# Substitutions in a nanobody designed against a YCII-related domain-containing protein

The target was a YCII-related domain-containing protein.

Target sequence: MKFLLLIHNNPEALDGLTPEQRRALVGGREVAERIRQLRDSGELVTVLALHDPSQSKTVQVVGGTPVISDRPFLETKEFLAGGLVVEVTTPERALEIAAEIPYAAVQRIEVRPIRDFEAEALADLDLDLGQ

Starting nanobody, numbered sequentially: QVQLVESGGGLVQAGGSLRLSCAASGSISGFGDLGWYRQAPGKQRELVAVILWLGDIKYADSVEGRSTISSDNAKNTVYLQLSSLKPEDTAVYYCNAVDLLLFSGRPPESYWGQGTQVTVSS

Backbone model:
């Protein structure tokens, strides 16, 4: 089973911390080591680390014409900082992985199952055949 | 803050060998890239060898087959073994460690040592 761990960064949750404390929680070294351990266990599928939201663009088609904007999609201080794709044997293991990332102590990690289109299509075919 | 201190440089005859060491003041186990760079007088700093954050190792063409990079997390030390040294290898050698700052939205941060001189005489 594959899960997406969505890494959200809320800068306000870090208010009152020293630069060293921030680095220990979100600065990456302990997080990077945890991700490397997931690679070693065979549970890591991919890692996505995003640039700052100031580099984001939004695209919408209005009247058949693409409109490009520098405005963030959501009007919040919280931003999507990246994601992990993990492959695990149980949903509980995906939640354990998220809880073990030091980031989870002060931020939120959204854990969402990834759809398996081939398995879903095969299951639908089996139902159509009256099995 | 992590500090990096290189050692093991010096004067060596062509064809000789050196082992450079880079001692970190703290843990290196969480750093992304760990590498060695060099700078000869009047030239730009260039990569010699790097251990990338997921474990792949890359060497500059000029030292491939003559160098080995390794790390020892228990000792917080990065090593560069150089062999079959040539006068062209004469340079100041710098240790580099990169904190990727993964989910911060910020660019990576590099830490550099002060450098160690390697001089290869003909």
């Amino acid at each position: 089973m594959k899960f997406l761990l969505l890494i959200h960064n809320n800068p306000e949750a870090l208010d009152g911390l020293t630069p060293e404390q921030r680095r220990a929680l979100v600065g990456g070294r302990e997080v990077a080591e945890r991700i490397r351990q997931l690679r070693d266990s065979g549970e890591l599928v991919t890692v996505l680390a995003l640039h700052d939201p100031s580099q984001s663009k939004t695209v919408q088609v209005v009247g058949g014409t693409p409109v490009i904007s520098d405005r963030p999609f959501l009007e919040t201080k919280e931003f999507l900082a990246g994601g992990l794709v993990v492959e695990v044997t149980t949903p509980e293991r995906a939640l354990e992985i998220a809880a073990e990332i030091p980031y989870a102590a002060v931020q939120r990690i959204e854990v969402r199952p990834i759809r398996d289109f081939e398995a879903e299509a095969l299951a639908d075919l089996d139902l159509d055949l009256g099995q | 803050q992590v500090q990096l201190v290189e050692s093991g440089g010096g004067l060596v005859q062509a064809g000789g060998s050196l082992r450079l060491s880079c001692a970190a003041s703290g843990s290196i186990s969480g750093f992304g890239d760990l590498g060695w760079y060099r700078q000869a007088p009047g030239k730009q700093r260039e990569l010699v060898a790097v251990i990338l954050w997921l474990g792949d190792i890359k060497y500059a063409d000029s030292v491939e087959g003559r160098s080995t990079i390794s790390s020892d997390n228990a000792k917080n030390t990065v090593y560069l073994q150089l062999s079959s040294l040539k006068p062209e290898d004469t340079a100041v050698y710098y240790c580099n460690a990169v904190d990727l700052l993964l989910f911060s939205g910020r660019p990576p941060e590099s830490y550099w040592g002060q450098g160690t001189q390697v001089t290869v005489s003909s």

All structures and changes in binding described here were computed rather than measured.

## 1. G55P

Gly55, in CDR2 of the nanobody, only grazed target Arg39. Proline here was predicted to diminish binding, so the starting sequence remained the working design. Pro55 rested against Arg39 and binder Trp53 reached target Ala32, but the backbone hydrogen bonds from binder Trp53 and Leu54 to target Arg36 and Arg39 disappeared. The rigid ring probably restricted the loop geometry that those bonds required.

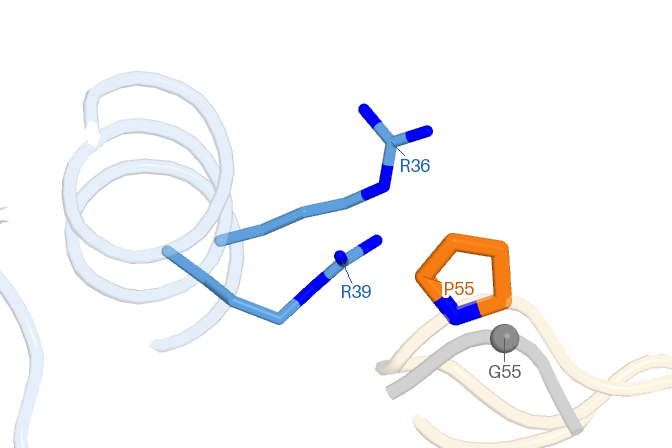
G55P near target Arg36 and Arg39, with the old residue in gray, the new one in orange and target residues in blue. Each close-up shows one of several predicted models, with close polar atoms joined by dashes; the text follows the consensus of the predictions, so the two can differ.

## 2. G30T+F103R+G105L

In CDR3, Phe103 lay among target Ile7, Val31, Ile35, Ala49, Ala81, Gly82 and Tyr103 and made a backbone hydrogen bond to Asn9. Binder Gly105 paired with the backbone of target Asp52, while Gly30 in CDR1 brushed target Gly28, Arg29, Ala32 and Arg36. The calculation strongly disfavored this mutant, and it was dropped. No reliable binding pose emerged. Placing a charge in a largely hydrophobic pocket was a plausible cause, although the effects of the three substitutions could not be separated.

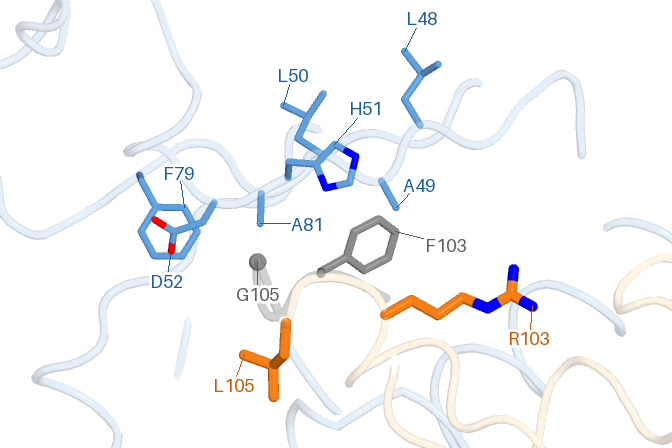
F103R and G105L, laid onto the earlier pose, near target Ala49, Asp52, Phe79 and Ala81.

## 3. F31I

Phe31 in CDR1 leaned on target Arg29 and formed a backbone hydrogen bond to Arg36. Predicted binding was essentially unchanged with isoleucine, which was not adopted. Ile31 kept the Arg29 contact, but neither it nor binder Trp53 still bonded to Arg36. New backbone hydrogen bonds, from binder Gly30 to target Glu33 and from binder Leu102 to target Gly27, may have compensated.

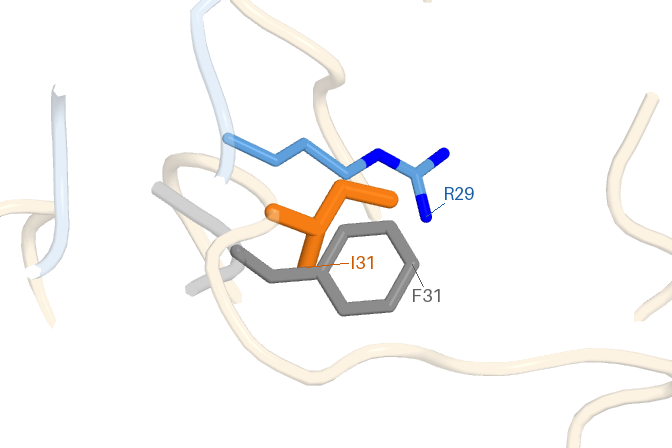
F31I beside target Arg29.

## 4. F103T

This substitution replaced binder Phe103 alone, whose ring occupied the pocket lined by target Ile7, Val31 and Ile35. The result was a predicted loss of binding, and phenylalanine was retained. The mutant could not be placed on the target with confidence. Threonine, short and partly polar, probably could not fill the space left by the ring.

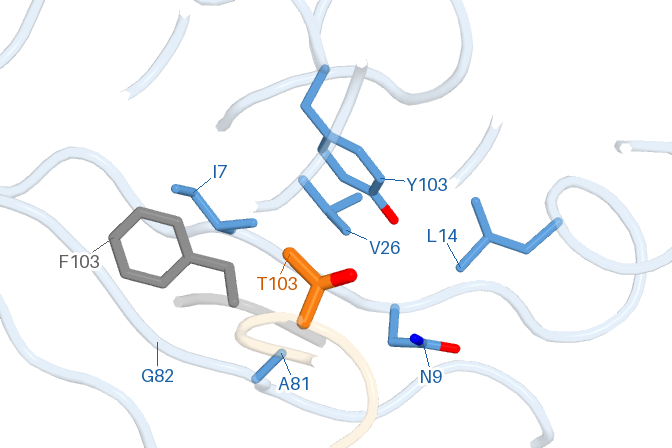
F103T among target Ile7, Asn9, Val26, Ala81 and Tyr103.

## 5. G30L

Binder Gly30 had only glancing contact with target Gly28, Arg29, Ala32 and Arg36. The calculation was indifferent to leucine, and the working design stayed as it was. Leu30 settled against Arg29, and binder Phe103 picked up target Val47. The position evidently had room for a side chain, but the extra packing seemed to be worth little.

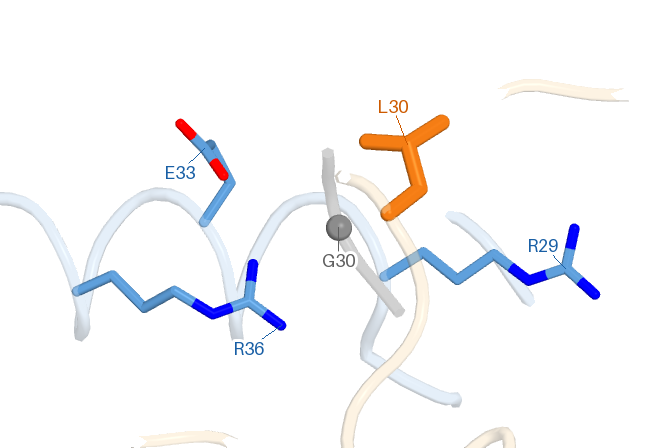
G30L with target Arg29, Glu33 and Arg36.

## 6. F103G

Glycine removed the side chain through which binder Phe103 met target Ile7, Val31, Ile35 and their neighbors. The change was predicted to destabilize the complex and was not kept. Gly103 preserved the backbone hydrogen bond to target Asn9, but the nanobody shifted. CDR1 gained contacts with target Arg23 and Arg29, while CDR2 lost its hydrogen bonds to Arg36 and Arg39. This suggested that the ring helped to position the whole binder.

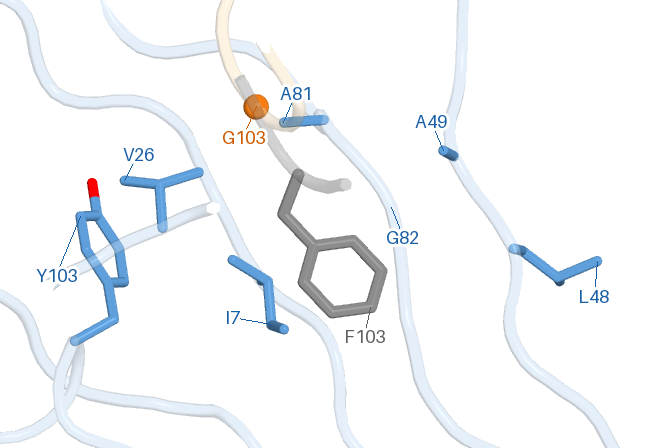
F103G with target Ile7, Val26, Ala49, Ala81 and Tyr103.

## 7. F31E

Binder Phe31, which lay against target Arg29 and hydrogen bonded to Arg36, was exchanged for glutamate. Neither a gain nor a loss was predicted, and the substitution was set aside. Glu31 still touched Arg29 but lacked the Arg36 bond, and binder Trp53 gained contact with target Ala32. No salt bridge appeared despite the opposite charges. Together with F31I, this implied that position 31 did not need an aromatic ring.

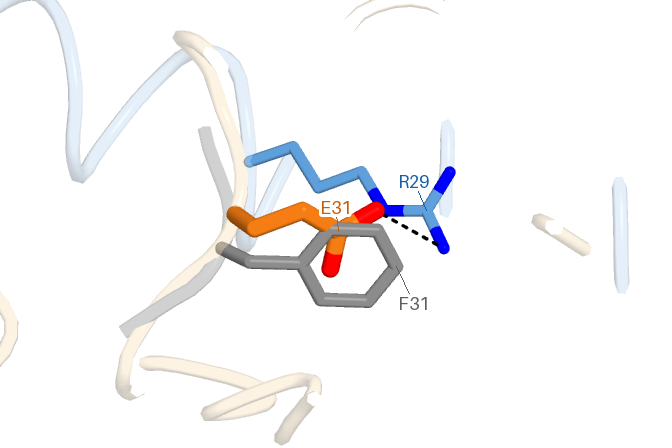
F31E next to target Arg29.

## 8. F31S+G105A+E109Y

Binder Phe31 contacted target Arg29 and Arg36. In CDR3, Gly105 shared a backbone hydrogen bond with target Asp52, and Glu109 formed a salt bridge with target Arg23. The combination was predicted to boost binding and became the working design.

Ser31 now lay against target Gly28, Ala105 kept the Asp52 bond while reaching target Phe79, and Tyr109 made no lasting contact. Binder Gly30 gained a backbone hydrogen bond to Arg36, and Trp53 met target Ala32. Binder Phe103 left target Ala49 but paired with the backbone of Val26. The added methyl packing and hydrogen bonds may have outweighed the lost salt bridge, though no single substitution could be credited.

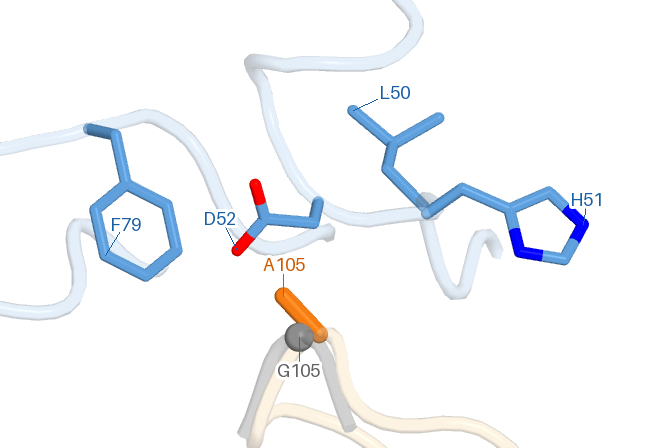
G105A near target Leu50, His51, Asp52 and Phe79.

## 9. G32A+D99R+L102I

In the new working design, Gly32 of CDR1 lightly touched target Arg36. In CDR3, Asp99 formed a salt bridge with target Arg23, and Leu102 sat against target Val31 and Ala32. A large loss of binding was predicted, and the mutant was discarded. Its pose was too uncertain to interpret. Charge reversal beside Arg23 could have been repulsive, but crowding by alanine or the β-branched isoleucine might also have contributed.

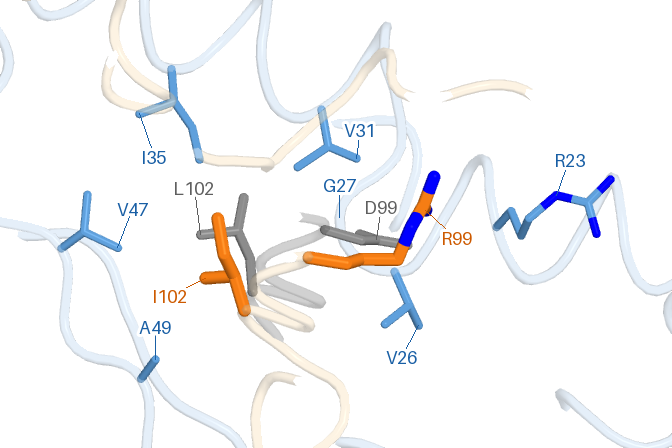
L102I and D99R with target Arg23, Val26, Val31 and Ile35.

## 10. S110T

Ser110 in CDR3 had no persistent contact with the target. Threonine was disfavored by the calculation, so serine stayed. Thr110 did not engage the target either, and the contacts offered no explanation for the result.

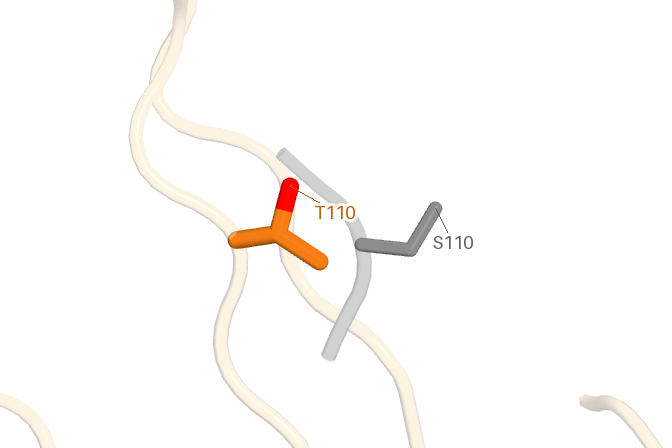
S110T, with no target residue near enough to be drawn.

## 11. F103L

Binder Phe103 was now surrounded by target Ile7, Val31, Ile35, Val47, Gly82, Gly83 and Leu84, with backbone hydrogen bonds to Asn9 and Val26. Leucine was predicted to destabilize the complex severely and was rejected. The calculation found no dependable pose. Along with the threonine and glycine mutants, this suggested that the pocket called for the size and flat shape of the ring, and that hydrophobicity alone was insufficient.

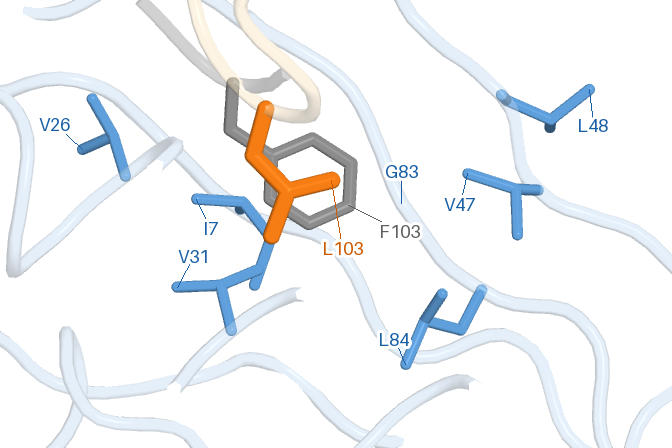
F103L among target Ile7, Val26, Val31, Val47 and Leu84.

## 12. D99P

Binder Asp99 was the salt-bridge partner of target Arg23. Its replacement by proline was predicted to diminish binding and was not carried forward. Pro99 had no stable target contact, and binder Phe103 lost its backbone bond to target Val26 and its packing with Val47 and Leu84. Besides removing the charge pair, proline probably altered how CDR3 presented the ring to the pocket.

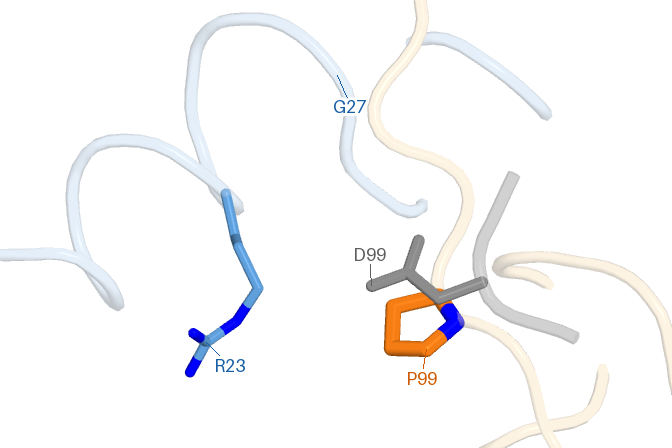
D99P near target Arg23 and Gly27.

## 13. G32D+W53V+L54Y

Binder Trp53 covered target Ala32, Ile35 and Val47 and made a backbone hydrogen bond to Arg36. Binder Gly32 grazed that arginine, while Leu54 lay against it and made a backbone hydrogen bond to target Arg39. This mutant was heavily disfavored by the calculation, leaving the working design unchanged. No trustworthy arrangement of the complex was obtained. Losing the broad indole surface against the target helix was a likely factor, but its effect was not isolated from the other two changes.

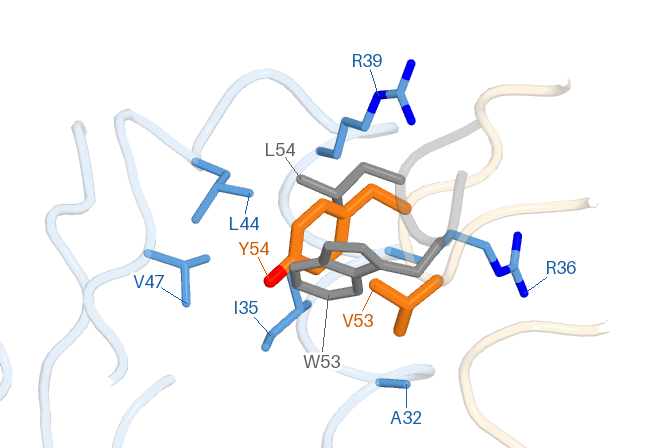
L54Y and W53V with target Ala32, Ile35, Arg36, Arg39 and Val47.

## 14. P108A

Pro108 in CDR3 made no sustained contact with the target. The calculation favored alanine, which entered the working design. Ala108 also stayed clear of the target, while binder Leu102 gained contact with target Gly27 and binder Phe103 lost its hydrogen bond to target Asn9. These contacts did not clearly explain the gain, although releasing the proline constraint may have let the loop settle differently.

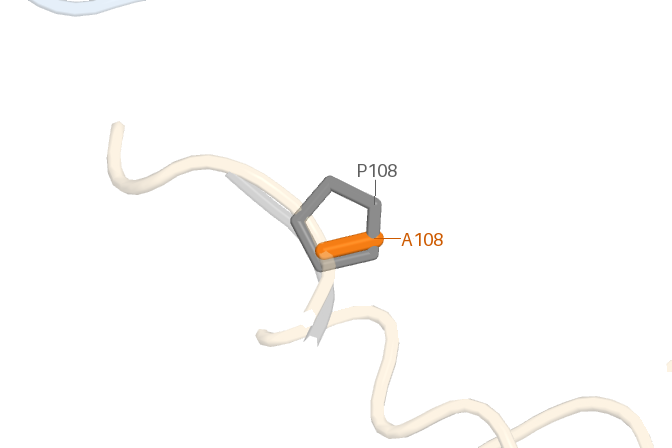
P108A, with no target residue within drawing distance.

## 15. S29Y

Ser29 in CDR1 only skimmed target Arg29. Tyrosine was predicted to stabilize the complex and was kept. Tyr29 formed a backbone hydrogen bond to that arginine. Because no packing of the ring was evident, the benefit may have come from better local hydrogen-bond geometry.

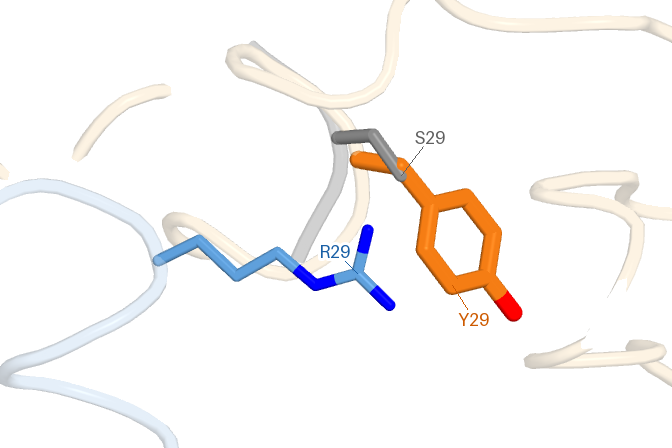
S29Y beside target Arg29.

## Final design and preferences of the target

The best design carried S29Y+F31S+G105A+P108A+E109Y. It was predicted to bind far better than the starting nanobody, and its interface was modelled with confidence.

Final sequence: QVQLVESGGGLVQAGGSLRLSCAASGSIYGSGDLGWYRQAPGKQRELVAVILWLGDIKYADSVEGRSTISSDNAKNTVYLQLSSLKPEDTAVYYCNAVDLLLFSARPAYSYWGQGTQVTVSS

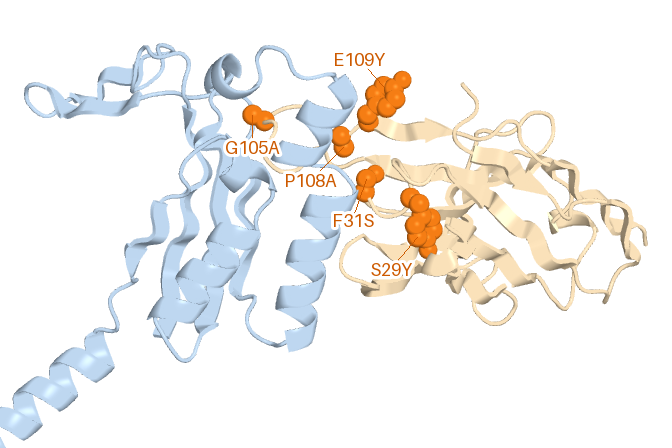
The final complex, with the target in pale blue, the nanobody in pale orange and side chains that differ from the start as orange spheres.

Above all, the predictions favored phenylalanine at binder position 103, seated in the hydrophobic pocket around target Ile7, Val31, Ile35, Val47 and Leu84. Elsewhere in CDR3, the favored design had an acidic Asp99 facing target Arg23, a nonpolar Leu102 against target Val31 and Ala32, and a small Ala105 that touched target Phe79 while pairing with the backbone of Asp52. In CDR2, the large aromatic Trp53 covered the target helix and, with Leu54, made backbone hydrogen bonds to target Arg36 and Arg39.

CDR1 was more permissive, tolerating leucine at position 30 and either a nonpolar or an acidic residue at 31. Tyrosine was favored at binder position 29, as was alanine at 108, away from the interface. The calculations argued against smaller residues at 103, proline at 55 or 99, and threonine at 110. They also strongly disfavored the combinations that put arginine at 99 or 103 or replaced Trp53.